Shaping a nanobody against ParE

The target is ParE, a bacterial plasmid stabilization protein. The site considered here lies toward its N-terminal end, where helices and a strand present a mix of nonpolar, polar and charged side chains.

Target sequence: MARIRISPRAQADLVQILSTSEARWGAAARRRYSASIAAAFRSIAAEPSSATSRDRAELSPGLRSLHLRHVCRDSRVGRPAHVVFYRAVEPDITEIVRVLHERMEPRRHVRGGRAEPA

Starting binder, a nanobody of 125 residues: QVQLQESGGGLVQAGGSLRLSCAASGRTFRDYSMGWFRQAPGKEREFVAAINGNDGSTKYVDSVKGRFTISRDNSKNTVYLEMNSLKPEDTAVYYCGAGVFIFLDLYEPEDFAYWGQGTQVTVSS

Folding the sequences together gives this model.
């Protein structure tokens, strides 16, 4: 099972997502959605290349994505709307690169997140 | 942004106890997993304990299990480290850190976005 590392940008994504969820639907809804996101991260750690994930090499080499709908089993979570973007950074470490709303254009948010040092 | 301030460090005899506090400012304290790290002179910062912001679960490095307890009080925006049966090897600067969705298996310093300035704990033999 790979270890999960959450990038600084993905951490900021999660804060915004969960703060918005609480503001709109309250603390209980936020907690349920947070649990769904955590379950998605555990699923990625267990099977990074599972059939429910997608190869996203068109965005960046090695990048994959997993939509929360494929792991959310709690009917009290309405319609999960977010996609987790991740890649292997070492054989035993998978990095969560971004967590984006399904309607966001990933090309604008994923490729600009990594720059090689000069 | 979250600002963190540790307190409660000091000098204590081996076998003694201390309680560290970490006060957090910011709107979304309960969104964060909170952790304690420590750094002895000449060593890298090492994980001590964490409490997950999502489900409240706790994790400890093996050397402190049964002696240290992490807890949090969301009404005071504060996380605590209760340290009992202290040993000279516990001597270090203790740092409080905050990060979102820190898995219990991922206790690298880079997983924490915010840090306090540290509080010295010295355990005399």
């Amino acid at each position: 099972m790979a270890r999960i590392r959450i990038s600084p940008r993905a951490q900021a994504d999660l804060v915004q997502i969960l703060s918005t969820s609480e503001a709109r639907w309250g603390a209980a809804a936020r907690r349920r959605y947070s649990a769904s996101i955590a379950a998605a991260f555990r699923s990625i750690a267990a099977e990074p290349s599972s059939a429910t994930s997608r190869d996203r090499a068109e965005l960046s080499p090695g990048l994959r994505s997993l939509h929360l709908r494929h792991v959310c089993r709690d009917s009290r979570v309405g319609r999960p709307a977010h996609v987790v973007f991740y890649r292997a950074v070492e054989p035993d470490i998978t990095e969560i690169v971004r967590v984006l709303h399904e309607r966001m254009e990933p090309r604008r948010h994923v490729r600009g997140g990594r720059a090689e040092p000069a | 942004q979250v600002q963190l301030q540790e307190s409660g460090g000091g000098l204590v005899q081996a076998g003694g106890s201390l309680r560290l506090s970490c006060a957090a400012s910011g709107r979304t304290f309960r969104d964060y997993s909170m952790g304690w790290f420590r750094q002895a002179p000449g060593k890298e910062r090492e994980f001590v304990a964490a409490i997950n912001g999502n489900d409240g679960s706790t994790k400890y490095v093996d050397s402190v299990k049964g002696r240290f307890t992490i807890s949090r009080d969301n009404s005071k925006n504060t996380v605590y480290l209760e340290m009992n049966s202290l040993k000279p090897e516990d001597t270090a600067v203790y740092y409080c850190g905050a990060g979102v969705f820190i898995f219990l298996d991922l206790y690298e310093p880079e997983d924490f976005a915010y840090w306090g300035q540290g509080t010295q704990v010295t355990v005399s033999s």

All structures and binding effects here are computed predictions, not experimental measurements. Residues are numbered sequentially along each chain, not by an antibody scheme, and CDR1, CDR2 and CDR3 are the nanobody's binding loops. Each variant is compared with the baseline, the best design so far. That is initially the starting design, which cannot be placed on ParE with confidence.

1. Is the V100H variant a stronger binder? The change replaces a CDR3 valine whose contacts are unknown at this stage. No, it is predicted to be weaker, and the valine stays. The variant has no reliable placement either, so contacts cannot explain the result, though a larger, more polar ring may suit this position poorly.

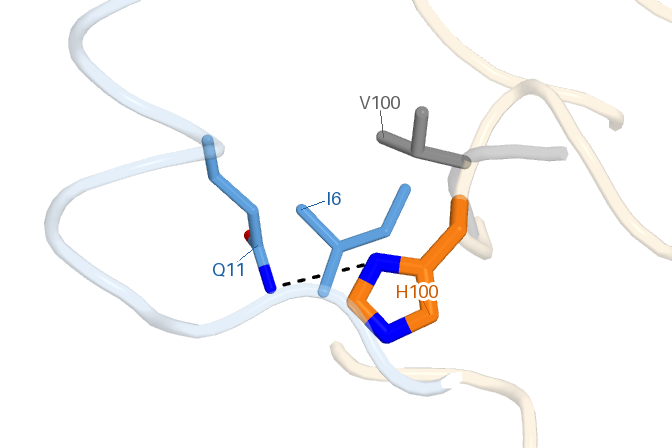
V100H near target I6 and Q11, with the old binder laid onto the new pose, the old side chain gray, the new one orange and target residues blue. The close-ups each come from a single predicted structure, whose polar contacts are dashed; the text follows the consensus of the predictions, so the two can differ.

2. Could Y32F cost the binder some of its grip? It removes the hydroxyl from a CDR1 tyrosine with no established partners. No, the predicted grip stays as before, and the change is not kept. With neither design settling on the target, this says little about what the hydroxyl would do in a formed interface.

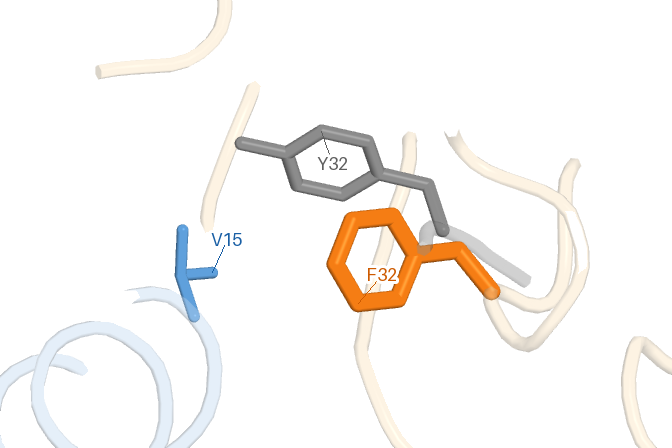
Y32F beside target V15.

3. In your view, does L106N make the binder stick better? The original CDR3 leucine has no contacts that can be trusted. No, predicted binding stays roughly where it was, and the baseline stands. Trading a nonpolar side chain for a polar amide leaves the binder's placement uncertain.

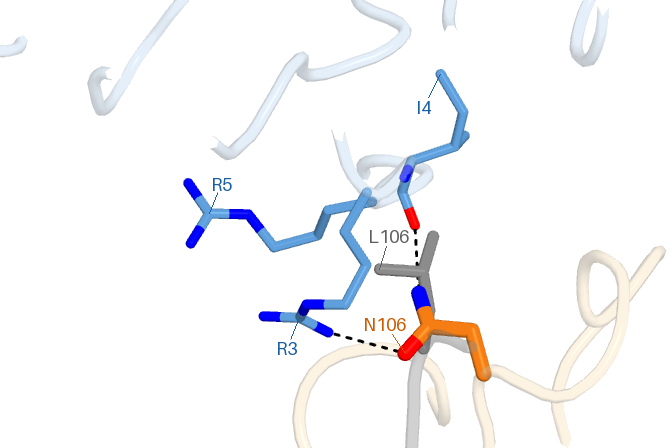
L106N with target R3, I4 and R5.

4. Does E108K tighten or loosen the complex? It reverses the charge of a CDR3 glutamate whose partners are also undefined. Neither: the modelled complex is about as strong as before, so the glutamate remains. No dependable arrangement emerges in which to judge the lysine's contacts.

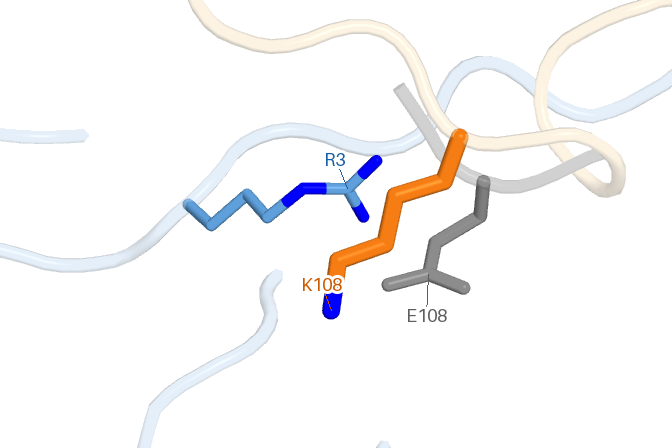
E108K with target R3.

5. Briefly, what does L106M+Y107L do to binding? Neither of these CDR3 residues has a known contact in the baseline. The pair has essentially no predicted effect and is set aside. This variant can be placed on the target, but binder M106 only grazes target R3 and binder L107 makes no lasting contact, which is probably too little to matter.

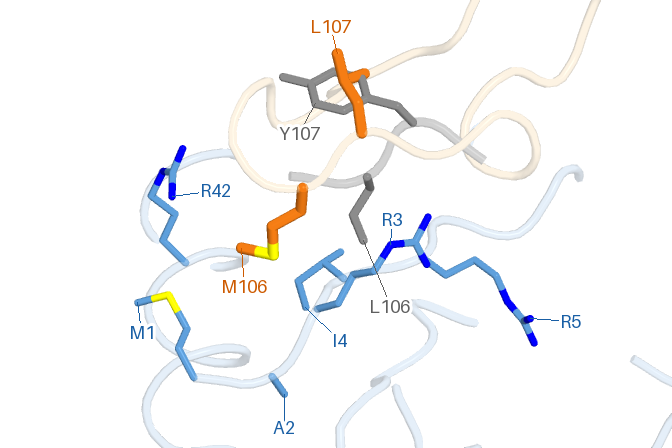
L106M+Y107L with target residues M1 through R5 and R42.

6. Is the D31W variant a stronger binder? It puts tryptophan in place of a CDR1 aspartate with no defined contacts. Yes, it is predicted to be far stronger, and it becomes the baseline. Binder W31 lies against target V15, L18, S19, E22 and R30 and forms a hydrogen bond with S19. The broad indole ring probably anchors the loop by covering nonpolar helix surface, which a small, charged aspartate is poorly equipped to do.

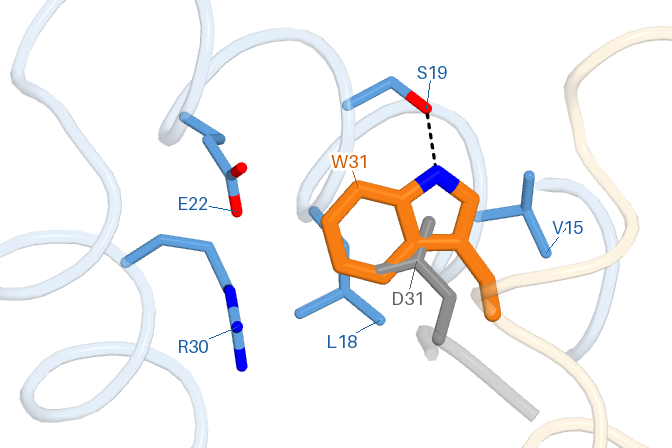
D31W among target V15, L18, S19, E22 and R30.

7. Could F103Y+A113Q cost the binder some of its grip? In CDR3, F103 rests on target I4, F41 and R42, and A113 on target P8 and Q11. Yes, the predicted grip loosens, and both changes are dropped. The tyrosine keeps F41 and R42 but loses I4, while the glutamine keeps alanine's partners. Binder N54 gains hydrogen bonds to target R30 and S34, but binder F101 leaves target L18, binder I102 leaves target F41, and the backbone hydrogen bond between binder D111 and target Q11 disappears. The added bulk may unseat CDR3, though neither change can be blamed alone.

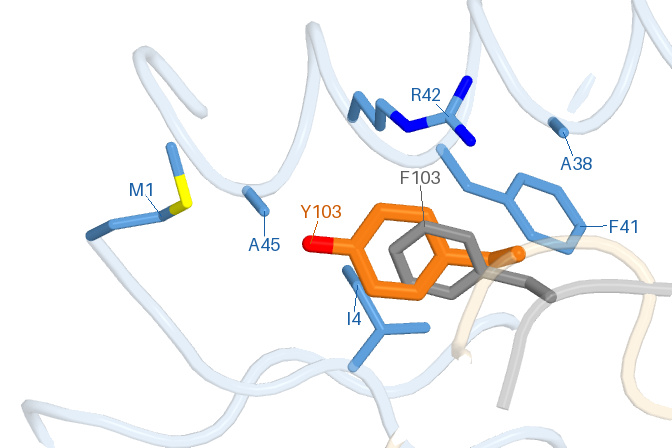
F103Y with target residues including I4, A38, F41 and R42.

8. Would you expect W31D+E110D to make the binder stick better? Binder W31 covers the patch around target V15 and L18, and E110 in CDR3 leans on target R5. No, predicted binding becomes far worse, and the baseline is retained. The binder no longer finds a convincing position. Losing the tryptophan is the likely cause, given its effect on arrival, although shortening the glutamate could contribute.

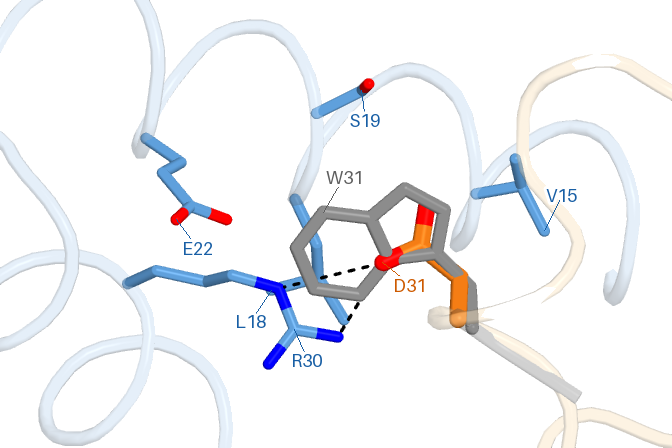
W31D with target V15, L18, S19, E22 and R30.

9. Does Y32R tighten or loosen the modelled complex? In this baseline, binder Y32 sits against target V15. It loosens the complex greatly, so tyrosine stays. The variant cannot be placed reliably, leaving the arginine's contacts unknown. A flexible, charged chain is plausibly a poor substitute for tyrosine beside a nonpolar valine.

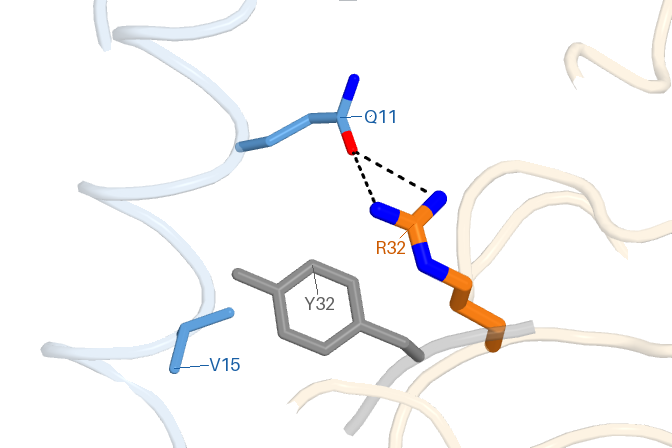
Y32R near target Q11 and V15.

10. In short, how does L104E affect binding? This CDR3 leucine has no persistent contact with the target. The change improves predicted binding and joins D31W in the baseline. The glutamate has no persistent contact either, and binder I102 loses its contact with target L14, so the contacts do not explain the gain. A charged side chain may be more comfortable in water than leucine, and a negative one may complement this arginine-rich target from a distance.

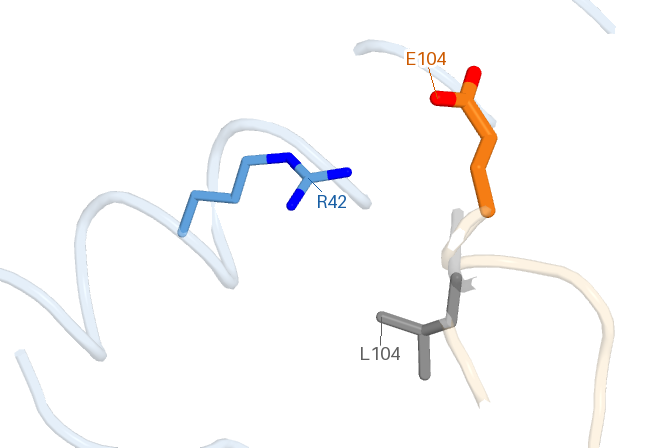
L104E and target R42, with the old binder laid onto the new pose.

11. Is the Y32F variant a stronger binder when made from the present baseline? Here the tyrosine touches target V15. No, it is predicted to be far weaker and is discarded. Phenylalanine still touches V15, but CDR3 rearranges: its F101 gains target L14, S34 and I37, its I102 and F103 both lose target F41, and its E110 loses target R5. The hydroxyl may help organize the loops, although it shows no hydrogen bond to the target. A change that looks neutral in a poorly placed binder can matter once an interface forms.

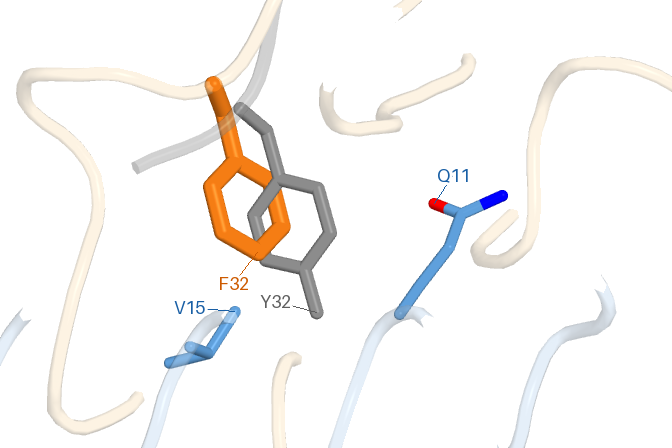
Y32F near target Q11 and V15.

12. Could N54I weaken the binder's hold? This CDR2 asparagine only brushes target R30. Yes, the predicted hold weakens sharply, and asparagine stays. The isoleucine reaches target L18, binder W31 regains its hydrogen bond to target S19, and binder I102 regains target L14. However, the binder's F101, E110 and A113 lose target L18, R5 and Q11, respectively. The isoleucine may compete with CDR3 for L18, so that its new nonpolar contact costs more than it adds.

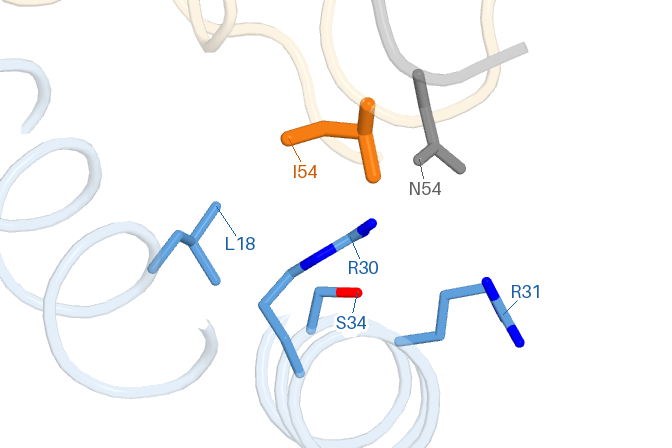
N54I with target L18, R30, R31 and S34.

13. What is your view of G99H+E110P: does it make the binder stick better? In CDR3, G99 lightly touches target Q11, and E110 rests on target R5. Yes, it improves predicted binding, and both changes enter the baseline. The histidine only skims Q11, the proline only skims R5, and binder E108 loses target R3, so the contacts offer no clear explanation. Replacing glycine and introducing proline can each stiffen a loop, which might favor the bound shape, but their contributions cannot be separated here.

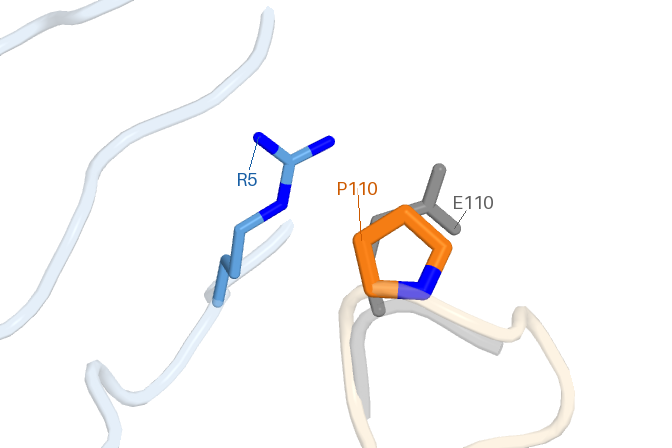
E110P and target R5, with the old binder laid onto the new pose.

14. Does W31D on its own tighten or loosen the modelled complex? The binder's tryptophan still lies across target V15, L18, S19, E22 and R30. It loosens the complex by a wide margin, and tryptophan is retained. With aspartate, the binder again lacks a trustworthy placement. This single change isolates position 31 and suggests that the gains in CDR3 cannot replace the aromatic anchor.

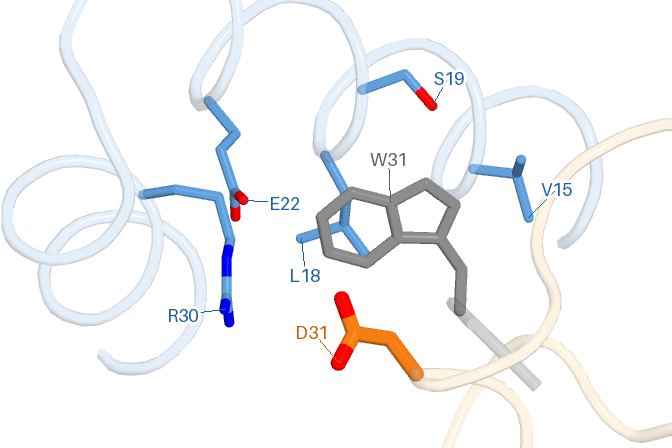
W31D with target V15, L18, S19, E22 and R30, the variant laid onto the earlier design's pose.

15. Briefly, what does H99S do to binding? The binder's histidine makes only glancing contact with target Q11. The change impairs predicted binding and is not kept. Serine forms a hydrogen bond with Q11, while the binder's F101 and I102 gain target R30 and A38, respectively. Yet the backbone hydrogen bond between binder D111 and target Q11 is lost. Serine may draw Q11 away from a more useful partner, or support the loop less well than histidine.

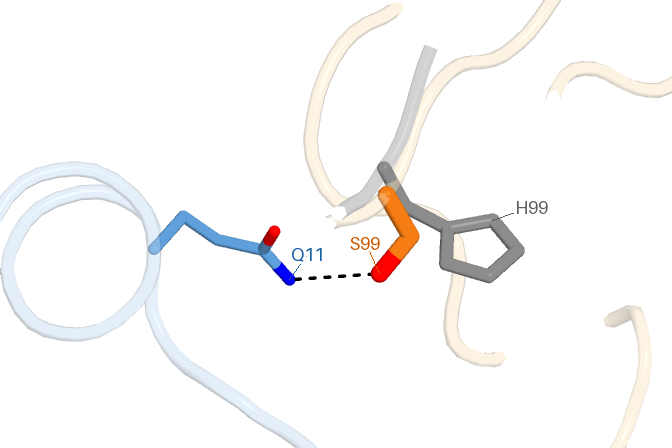
H99S beside target Q11.

16. Is the F103P variant a stronger binder? Binder F103 nestles against target I4, A38, F41 and R42. No, it is predicted to be weaker, so phenylalanine stays. Proline keeps A38 and F41 but loses I4 and R42. Its small ring probably cannot span the patch, and it may also constrain the backbone unhelpfully.

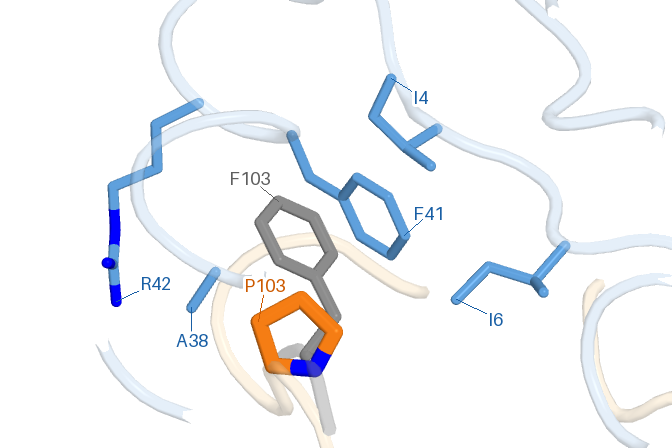
F103P with target I4, I6, A38, F41 and R42.

The best design overall is variant 13, which carries D31W+G99H+L104E+E110P. It is predicted to bind far better than the starting design, with moderate confidence in the modelled interface.

Final sequence: QVQLQESGGGLVQAGGSLRLSCAASGRTFRWYSMGWFRQAPGKEREFVAAINGNDGSTKYVDSVKGRFTISRDNSKNTVYLEMNSLKPEDTAVYYCGAHVFIFEDLYEPPDFAYWGQGTQVTVSS

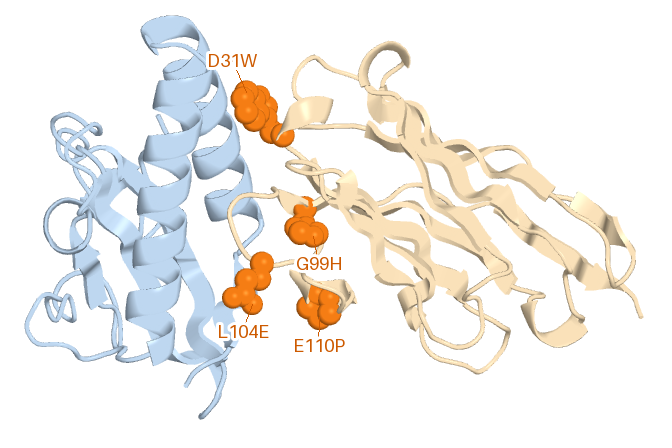
The whole final complex, with the target pale blue, the binder pale orange and the side chains that differ from the start as orange spheres.

Against ParE, the predictions favor an aromatic anchor in CDR1 above all. Binder W31 covers the helical surface around target V15 and L18, and neighboring Y32 touches V15, where neither phenylalanine nor arginine replaces it in the formed interface. Binder T28 also meets V15, and binder R30 forms a salt bridge with target E22 despite lying near the like charge of target R30, though neither binder position is tested.

In CDR3, the predictions favor nonpolar side chains at the main packing positions. Binder F103 spans target I4, A38, F41 and R42, and binder V100 meets target Q11, L14 and V15. Binder I102 lies on target L18, S34 and I37, and binder A113 on target P8 and Q11, although neither is varied alone. Backbone hydrogen bonds link binder V100 and D111 to target Q11, and D111 adds a salt bridge to target R3. Away from the close contacts, the favored binder residues are glutamate at 104 and histidine at 99 together with proline at 110.

The binder changes to avoid, by these predictions, are aspartate at 31, isoleucine at 54, serine at 99, histidine at 100, proline at 103 and the F103Y+A113Q pair. Several variants gain a contact and still fare worse, so the predictions favor keeping CDR1 and CDR3 seated together over adding an interaction that disturbs them.